# Fitting a minibinder to the greasy flank of a methyltransferase

A tryptophan stands in a short helix at one edge of this site, beside a broad stretch of leucines, phenylalanines and prolines. The target is a generic methyltransferase from the Bacteroidota/Chlorobiota group, possibly one domain of the full protein. Every structure and binding outcome here comes from computation, not measurement.

The target's sequence: MRKEEYYLMSSVEESMWWYQTLHQIVANATMRYADPNSMTLLDAGCGTGGMLKFFRYRYPSASLYGLELMPEACEIARLKSGAEVQSGSIEHIAYSDSFFDVVVSLDVLGYDLDRDLAISEFHRVLKPGGTLLLNLAAYQWLHSYHDKAVGQTSRFTLSAVNRMLERHGFRKVYGSYWNFLLFPLMVLRRKLFPAGSASDVKPFHPVLDYLFRKTGFLETLILDKGIAVPFGGSVFLVMRKK

The starting binder: RRRRRRRDDDDDDDDDEIQEFFDNLDGDAGPSFPEVLYGWARYMRKLIRNAKDIGFSDEDVDFLKLLLSLMV

Here is the predicted structure of the unmutated complex.
Amino acid sequence: MRKEEYYLMSSVEESMWWYQTLHQIVANATMRYADPNSMTLLDAGCGTGGMLKFFRYRYPSASLYGLELMPEACEIARLKSGAEVQSGSIEHIAYSDSFFDVVVSLDVLGYDLDRDLAISEFHRVLKPGGTLLLNLAAYQWLHSYHDKAVGQTSRFTLSAVNRMLERHGFRKVYGSYWNFLLFPLMVLRRKLFPAGSASDVKPFHPVLDYLFRKTGFLETLILDKGIAVPFGGSVFLVMRKK
Amino acid sequence: RRRRRRRDDDDDDDDDEIQEFFDNLDGDAGPSFPEVLYGWARYMRKLIRNAKDIGFSDEDVDFLKLLLSLMV
């Protein structure tokens, strides 16, 4: 991936409504289902560090770590968050057994990688009773050329992800879909315009952007109540190491 | 299948059918597009009914009602 694209993605990651909603959902779930006070946390597949930056501000006492395959993204993530970021694959996490209180894996397991190996590594590096937070794109029938252009080969259902994680010694604490309020529009757009632009990372028109931020805020409120949304564009799971 | 009501708007009898529908959506394939439209509209109405418990303001409810009307 080109260096310029990483800088563009870093800029959009902080401002785009979808990323802001995801970061809020993950940070709130960490408070609700884990103990963020003095936690040691890994963002496994941290990209340019948007989630790590959000954790730095939200939980300043946390010890933050990142793992990202691309060295250019790692450098941006370090600068944005101050976290310890290593370059590497989530299929081999260069930390000892039982090192982390929390692992987050956000939109990473859908890429071309050995998912069983990656999940085994999440389990290995988590402390007993540690927490795994996952976000993944929903439904294989929504897979598009856009997904392929960014290297995402798979989409999932909540039950399929839960079964996959339970085979590796995890127990579900919470599960929900989200990106629900605009889901019919998302489906319609993908069906009517399957050959999309190079990326949807650019901001929308300011009026539409406000509308989408409103939907993101409302979805955060729903998930904050522990309500399980029955379908949507994303699968969100909180798992406990048994 | 008739349930005792807490509010008289005739949707309590539908809650069991809606829950069964939602329980069936999380299979390996997920919902079809007709199931998306039906399930979305029904769940939107459920969110609006439960707005106080979720913490939605009156403005939030008006927004959800508008969104529902534009897509249904």
């Amino acid at each position: 991936m080109r260096k310029e694209e990483y800088y563009l993605m870093s800029s959009v990651e902080e401002s785009m409504w979808w990323y802001q909603t995801l970061h809020q959902i993950v940070a709130n779930a960490t408070m609700r289902y884990a103990d963020p006070n003095s936690m040691t946390l890994l963002d496994a597949g941290c990209g340019t560090g948007g989630m790590l930056k959000f954790f730095r501000y939200r939980y300043p006492s946390a010890s933050l770590y990142g793992l990202e395959l691309m060295p250019e993204a790692c450098e941006i993530a370090r600068l944005k968050s101050g976290a310890e970021v290593q370059s590497g694959s989530i299929e081999h996490i260069a930390y000892s057994d039982s090192f982390f209180d929390v692992v987050v894996s956000l939109d990473v397991l859908g890429y071309d990688l050995d998912r069983d190996l990656a999940i085994s590594e999440f389990h290995r590096v988590l402390k007993p009773g540690g927490t795994l937070l996952l976000n993944l794109a929903a439904y294989q029938w929504l897979h598009s050329y856009h997904d392929k252009a960014v290297g995402q080969t798979s989409r999932f259902t909540l039950s399929a992800v839960n079964r996959m994680l339970e085979r590796h010694g995890f127990r579900k604490v919470y599960g929900s879909y989200w990106n629900f309020l605009l889901f019919p529009l998302m489906v319609l757009r993908r069906k009517l315009f399957p050959a999309g632009s190079a990326s949807d990372v650019k901001p929308f028109h300011p009026v539409l952007d406000y509308l989408f931020r409103k939907t993101g805020f409302l979805e955060t409120l729903i998930l904050d109540k522990g309500i399980a949304v029955p379908f949507g564009g994303s699968v969100f799971l909180v798992m406990r190491k048994k | 299948r008739r349930r005792r009501r807490r509010r008289d708007d005739d949707d309590d009898d539908d809650d069991d059918e809606i829950q069964e529908f939602f329980d069936n959506l999380d299979g390996d394939a997920g919902p079809s597009f007709p199931e998306v439209l039906y399930g979305w509209a029904r769940y939107m109405r459920k969110l609006i009914r439960n707005a106080k418990d979720i913490g939605f303001s009156d403005e939030d409810v008006d927004f959800l009602k508008l969104l529902l009307s534009l897509m249904v």

The binder has 72 residues, so any higher residue number belongs to the target. Its first helix and the following loop lie near Trp141, Ser159 and Phe231. Its second helix crosses Phe180, Leu181 and Pro184, and its third runs along the target helix carrying Leu211 and Leu218. Each mutant is made from the current lead, initially the starting design, and compared with it.

## The helices over Phe180 and Leu181

The first mutant has aspartate in place of Tyr43 and isoleucine in place of Leu47, both in the second helix, and it ranks worse. The tyrosine ring covers Phe180, Val229 and Pro230, whereas aspartate reaches only Phe180. Isoleucine keeps leucine's partners, Phe180 and Ile222, so the likelier cost is trading a broad ring for a small charge against nonpolar surface.

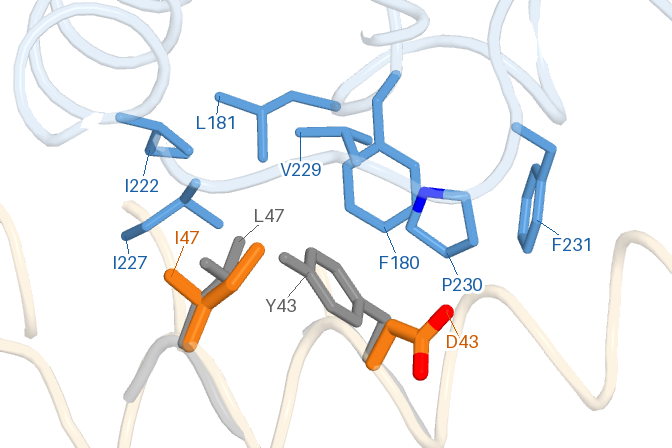
Aspartate at 43 and isoleucine at 47 near Phe180, Ile222 and Pro230, with old side chains gray, new ones orange and target residues blue. Here and below, any dashes link polar atoms that lie close in one sampled model; the description keeps to bonds found in a majority of the models.

With methionine in place of Leu47, aspartate in place of Ile54 and lysine in place of the third helix's Leu64, predicted affinity is about unchanged. Position 47 loses Phe180, 54 loses Ile222, and 64 leaves Leu181 and Leu218. The binder also shifts, bringing Asp15 and Ile18 onto Pro230, which may offset those losses. The lead stands.

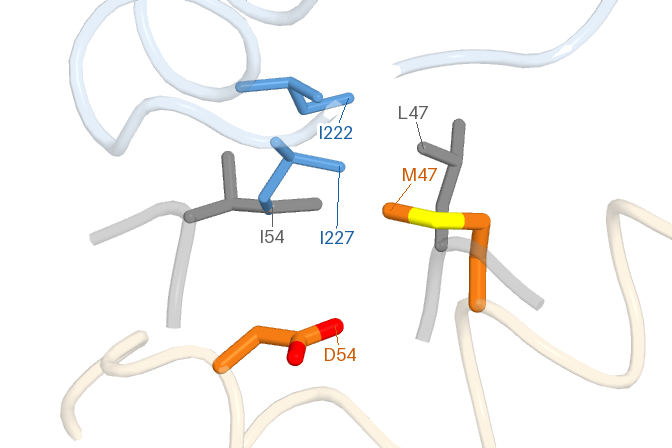
Aspartate at 54 and methionine at 47 by Ile222 and Ile227, with the old binder laid onto the new pose.

Tryptophan in place of the loop's Asp26, leucine in place of Trp40 and lysine in place of Met44 are together expected to reduce affinity sharply. Position 26 gives up hydrogen bonds to Ser159 and Tyr177, although Asp23 steps in. Leucine cannot donate the indole's hydrogen bond to the backbone of Phe180 and Leu181, and lysine leaves the side chains that methionine covers. Any of the three could contribute.

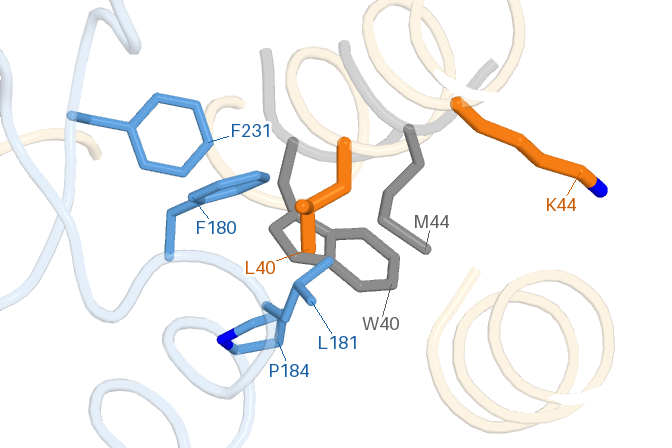
Leucine at 40 and lysine at 44 beside Phe180, Leu181, Pro184 and Phe231.

A mutant with proline in place of Gly27, tyrosine in place of Trp40 and asparagine in place of Tyr43 is predicted to bind more weakly. Proline preserves the loop's backbone bond to Thr157, and tyrosine still bonds to Leu181's backbone, though it misses Phe231. Asparagine loses Val229 and Pro230, just as aspartate does, which casts suspicion on position 43.

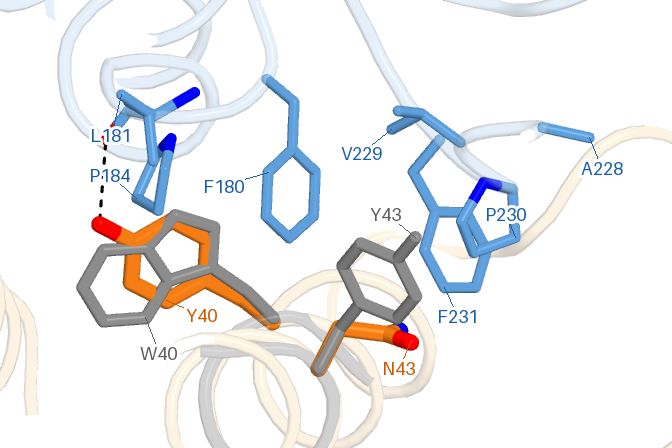
Tyrosine at 40 and asparagine at 43 near Phe180, Leu181 and Pro230.

Arginine in place of both Met44 and Leu64 ranks worse. The original side chains close over Leu181 from the second and third helices, and neither arginine finds a lasting partner as the binder shifts. Charged groups probably gain too little on this greasy patch to repay the water they must shed.

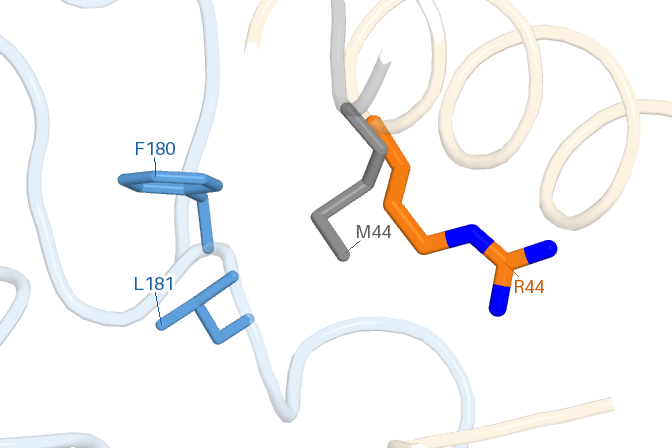
Arginine at 44 beside Phe180 and Leu181.

## The Trp141 loop and the Pro184 patch

Glutamate in place of Gly27 and glutamine in place of Asp28 give a mutant predicted to bind more tightly, and it becomes the current lead. Residue 27 leaves Thr157 to lie against Gln140 and form a backbone-to-backbone hydrogen bond with Trp141. Residue 28 gives up a salt bridge to Arg163, while Asp15 settles on Pro230 and Ile18 on Pro230 and Phe231. The benefit plausibly comes from reseating the loop and first helix, rather than from the glutamate's charge.

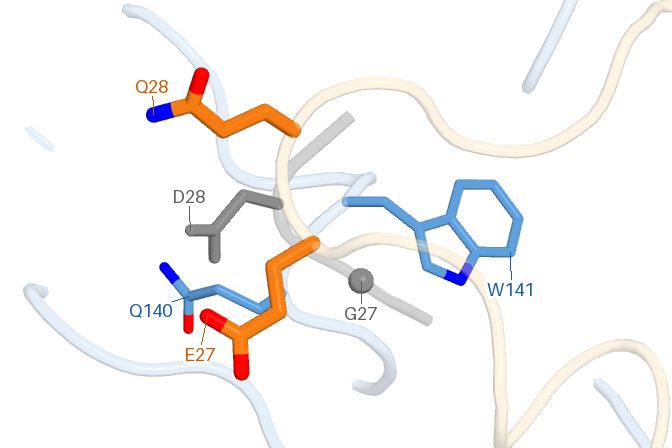
Glutamate at 27 and glutamine at 28 near Gln140 and Trp141, with the old binder laid onto the new pose.

Putting lysine in place of Leu37 and aspartate in place of Met71 is expected to reduce affinity. Leucine, in the second helix, rests on Pro184, and methionine, at the end of the third, on Leu185. Lysine makes no lasting contact and aspartate only grazes Pro184, so this nonpolar patch apparently loses its cover. Ile18 also comes off the target.

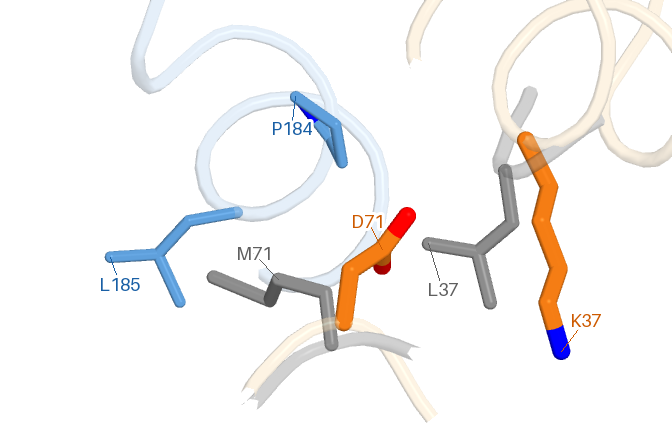
Aspartate at 71 and lysine at 37 near Pro184 and Leu185.

The next mutant carries glutamate in place of Asp23, alanine in place of Leu25 and tyrosine in place of Trp40, and it ranks better. All three swaps are carried forward. In the first helix, aspartate touches Thr157 and bonds to Tyr177; glutamate, one carbon longer, adds hydrogen bonds to the Ser159 side chain and the backbone of Leu158 and Ser159. Alanine still meets Trp141, and tyrosine keeps the bond to Leu181's backbone while packing against that residue. The glutamate's network is an attractive explanation, but no mutant isolates it.

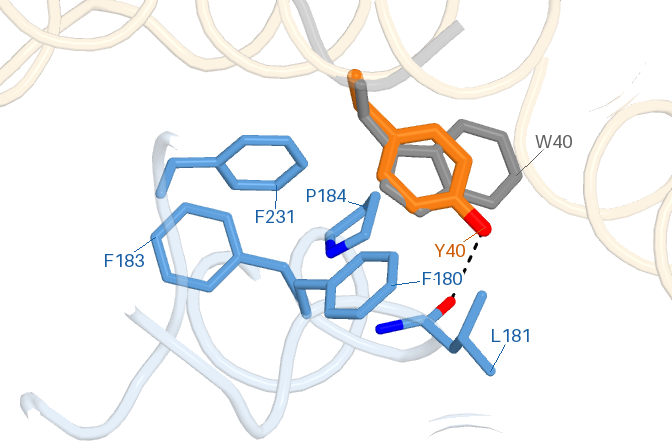
Tyrosine at 40 among Phe180, Leu181, Pro184 and Phe231.

## The second helix and the Ser159 corner

Aspartate in place of Pro34 with glutamine in place of Tyr43 is predicted to weaken binding. Position 34, early in the second helix, has no steady hold on the target either way. Glutamine retains Phe180 and Pro230 but loses Val229 and Phe231, again suggesting that a polar chain cannot stand in for the ring.

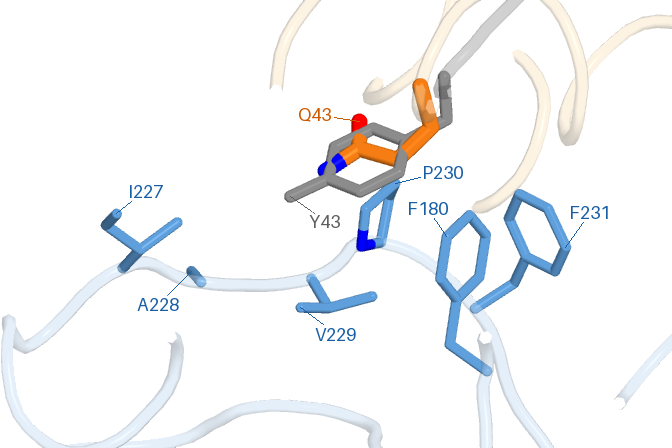
Glutamine at 43 facing Phe180, Val229, Pro230 and Phe231.

With tryptophan in place of both Glu23 and Phe33, the design ranks far worse. The glutamate's whole network disappears, as a bulky indole cannot accept hydrogen bonds the way a carboxylate does. At the start of the second helix, phenylalanine sits on Pro184, Val187 and Leu188; the larger ring keeps only Val187 and moves toward Lys191.

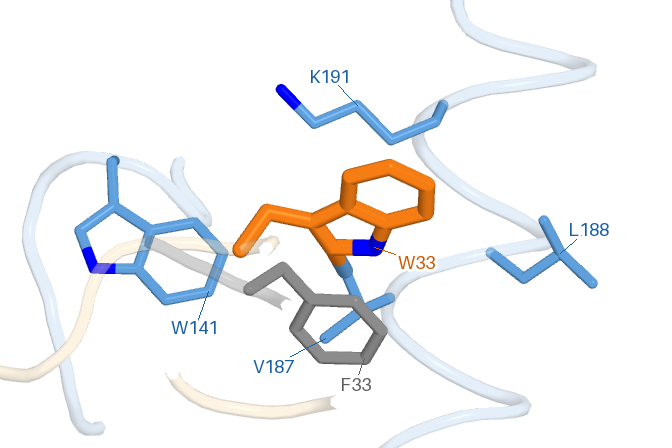
Tryptophan at 33 near Val187, Leu188 and Lys191, with the old binder laid onto the new pose.

A large drop in affinity is expected from arginine in place of Glu23, arginine in place of Tyr43 and tyrosine in place of Asp60. Arginine at 23 only brushes Ser159, consistent with a donor offered where an acceptor is needed. At 43, Val229 and Phe231 are lost again. Tyrosine at 60, in the third helix, adds packing on Phe217 but forfeits the salt bridge to Lys214.

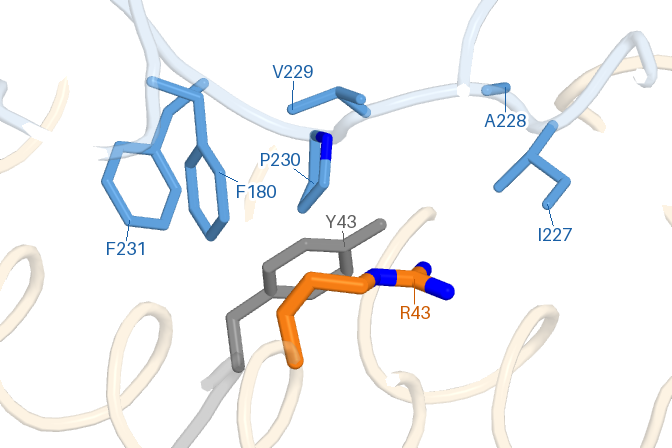
Arginine at 43 beside Phe180, Val229, Pro230 and Phe231.

## Packing across the hydrophobic face

Phenylalanine in place of Ala25 and isoleucine in place of Leu67 rank worse. The loop residue moves from Trp141 to Phe231, and the third-helix residue from Leu181 to Leu182 and Leu211. The binder shifts and Ile18 loses its seat. Both swaps are nonpolar, so shape is the probable issue, though the contacts do not single out either.

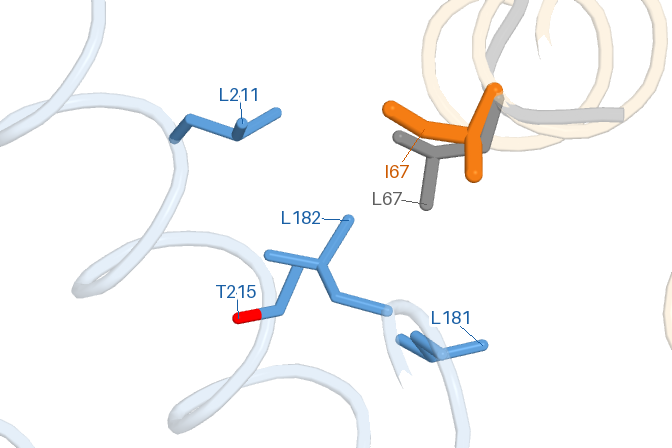
Isoleucine at 67 among Leu181, Leu182, Leu211 and Thr215.

Isoleucine in place of Phe33, glutamine in place of Tyr43 and asparagine in place of Leu47 yield a mutant predicted to bind much more weakly. Position 33 loses Pro184 and Leu188, position 43 loses Val229 and Phe231, and asparagine hardly reaches Phe180 or Ile222. The pose changes, presumably because the second helix loses grip along its length.

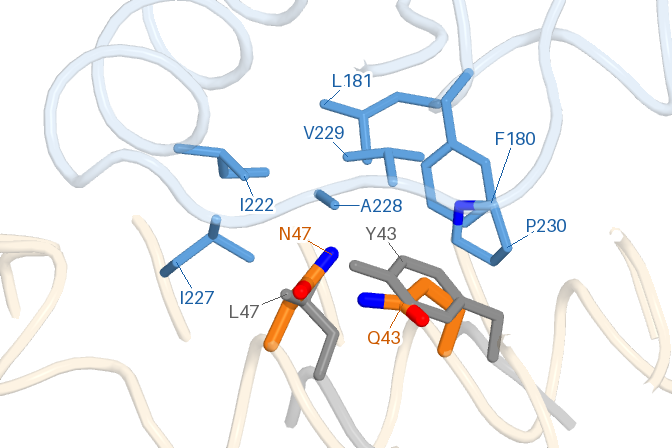
Glutamine at 43 and asparagine at 47 near Phe180, Ile222 and Pro230.

The mutant with tyrosine in place of Phe22, leucine in place of Ala25 and glycine in place of Phe56 ranks far worse. Phe22, in the first helix, nestles among Tyr139, Trp141, Phe183 and Phe231, where an added hydroxyl may fit poorly; in the shifted pose, tyrosine meets only Pro230. Leucine leaves Trp141. In the loop before the third helix, glycine removes the ring covering Leu218, Leu221 and Ile222.

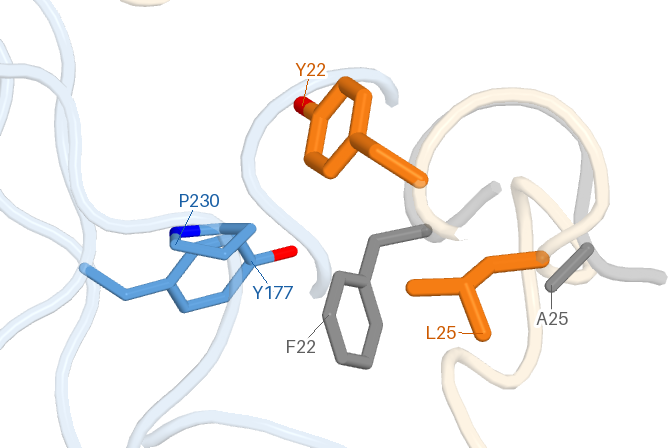
Tyrosine at 22 and leucine at 25 near Tyr177 and Pro230, with the old binder laid onto the new pose.

## The rim of the interface

Alanine in place of Asp15 and phenylalanine in place of Met71 leave the ranking essentially level, so the lead is retained. Alanine still touches Pro230, suggesting that this first-helix contact needs no charge. Phenylalanine covers Leu182, Pro184 and Leu185 just as methionine does, and its extra bulk finds no new partner.

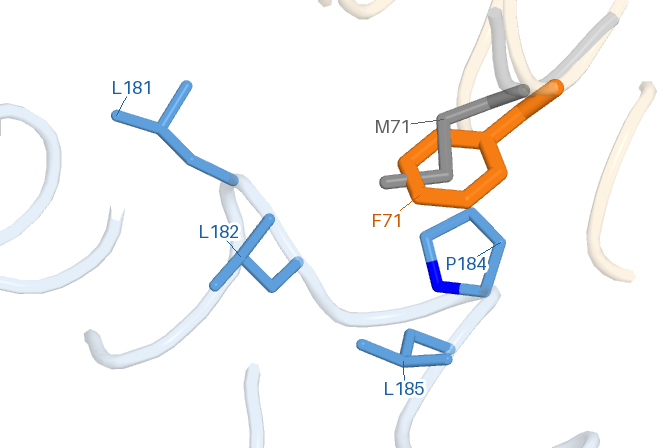
Phenylalanine at 71 against Leu182, Pro184 and Leu185.

Glutamate in place of each of Asp15, Phe33 and Asp60 is expected to reduce affinity greatly. Position 33 gains a salt bridge to Lys191 but abandons Pro184 and Leu188. Position 60 loses its bridge to Lys214 despite keeping its charge, and 15 leaves Pro230 as the binder shifts. An exposed ion pair seems poor compensation for the lost packing.

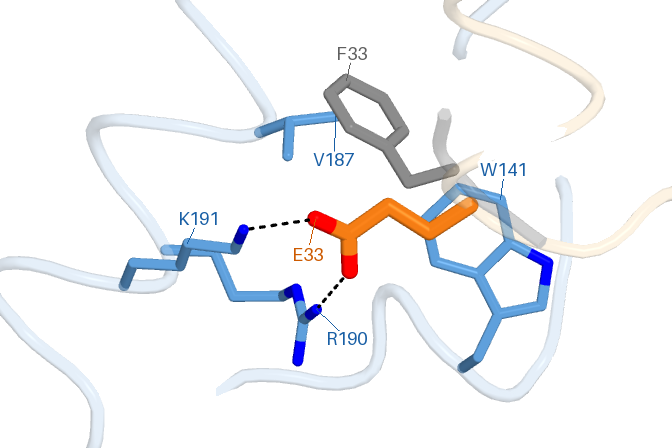
Glutamate at 33 near Trp141, Val187 and Lys191, with the old binder laid onto the new pose.

## What the target wants

The best design carries Glu23, Ala25, Glu27, Gln28 and Tyr40. It ranks far better than the start, and its interface is predicted with confidence.

Its sequence: RRRRRRRDDDDDDDDDEIQEFFENADEQAGPSFPEVLYGYARYMRKLIRNAKDIGFSDEDVDFLKLLLSLMV

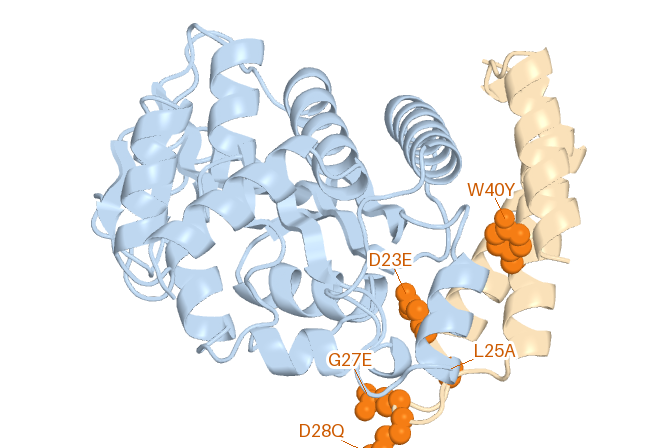
The final complex, target pale blue and binder pale orange, with side chains that differ from the start as orange spheres.

The predictions favor a broad nonpolar face anchored by rings: Phe22 beside Trp141, Phe33 on Val187 and Leu188, Tyr43 across Phe180 and Pro230, and Phe56 on Leu218 and Ile222, with Phe63 alongside. Position 40 suits an aromatic that can donate a hydrogen bond to Leu181's backbone. Aliphatic side chains at 18, 37, 44, 47, 64 and 67 fill the gaps, and 71 accepts methionine or phenylalanine.

The favored polar contacts are specific: a carboxylate at 23 reaching Ser159 and Tyr177, a loop backbone paired with Trp141, and Asp60 opposite Lys214. The predictions argue against polar replacements for Tyr43, charges at 44 or over Pro184, bulky or positive residues at 23, and substitutes for Phe33. Position 25 appears best kept small. Because every mutant combines swaps, these preferences are inferences, firmest where several mutants agree.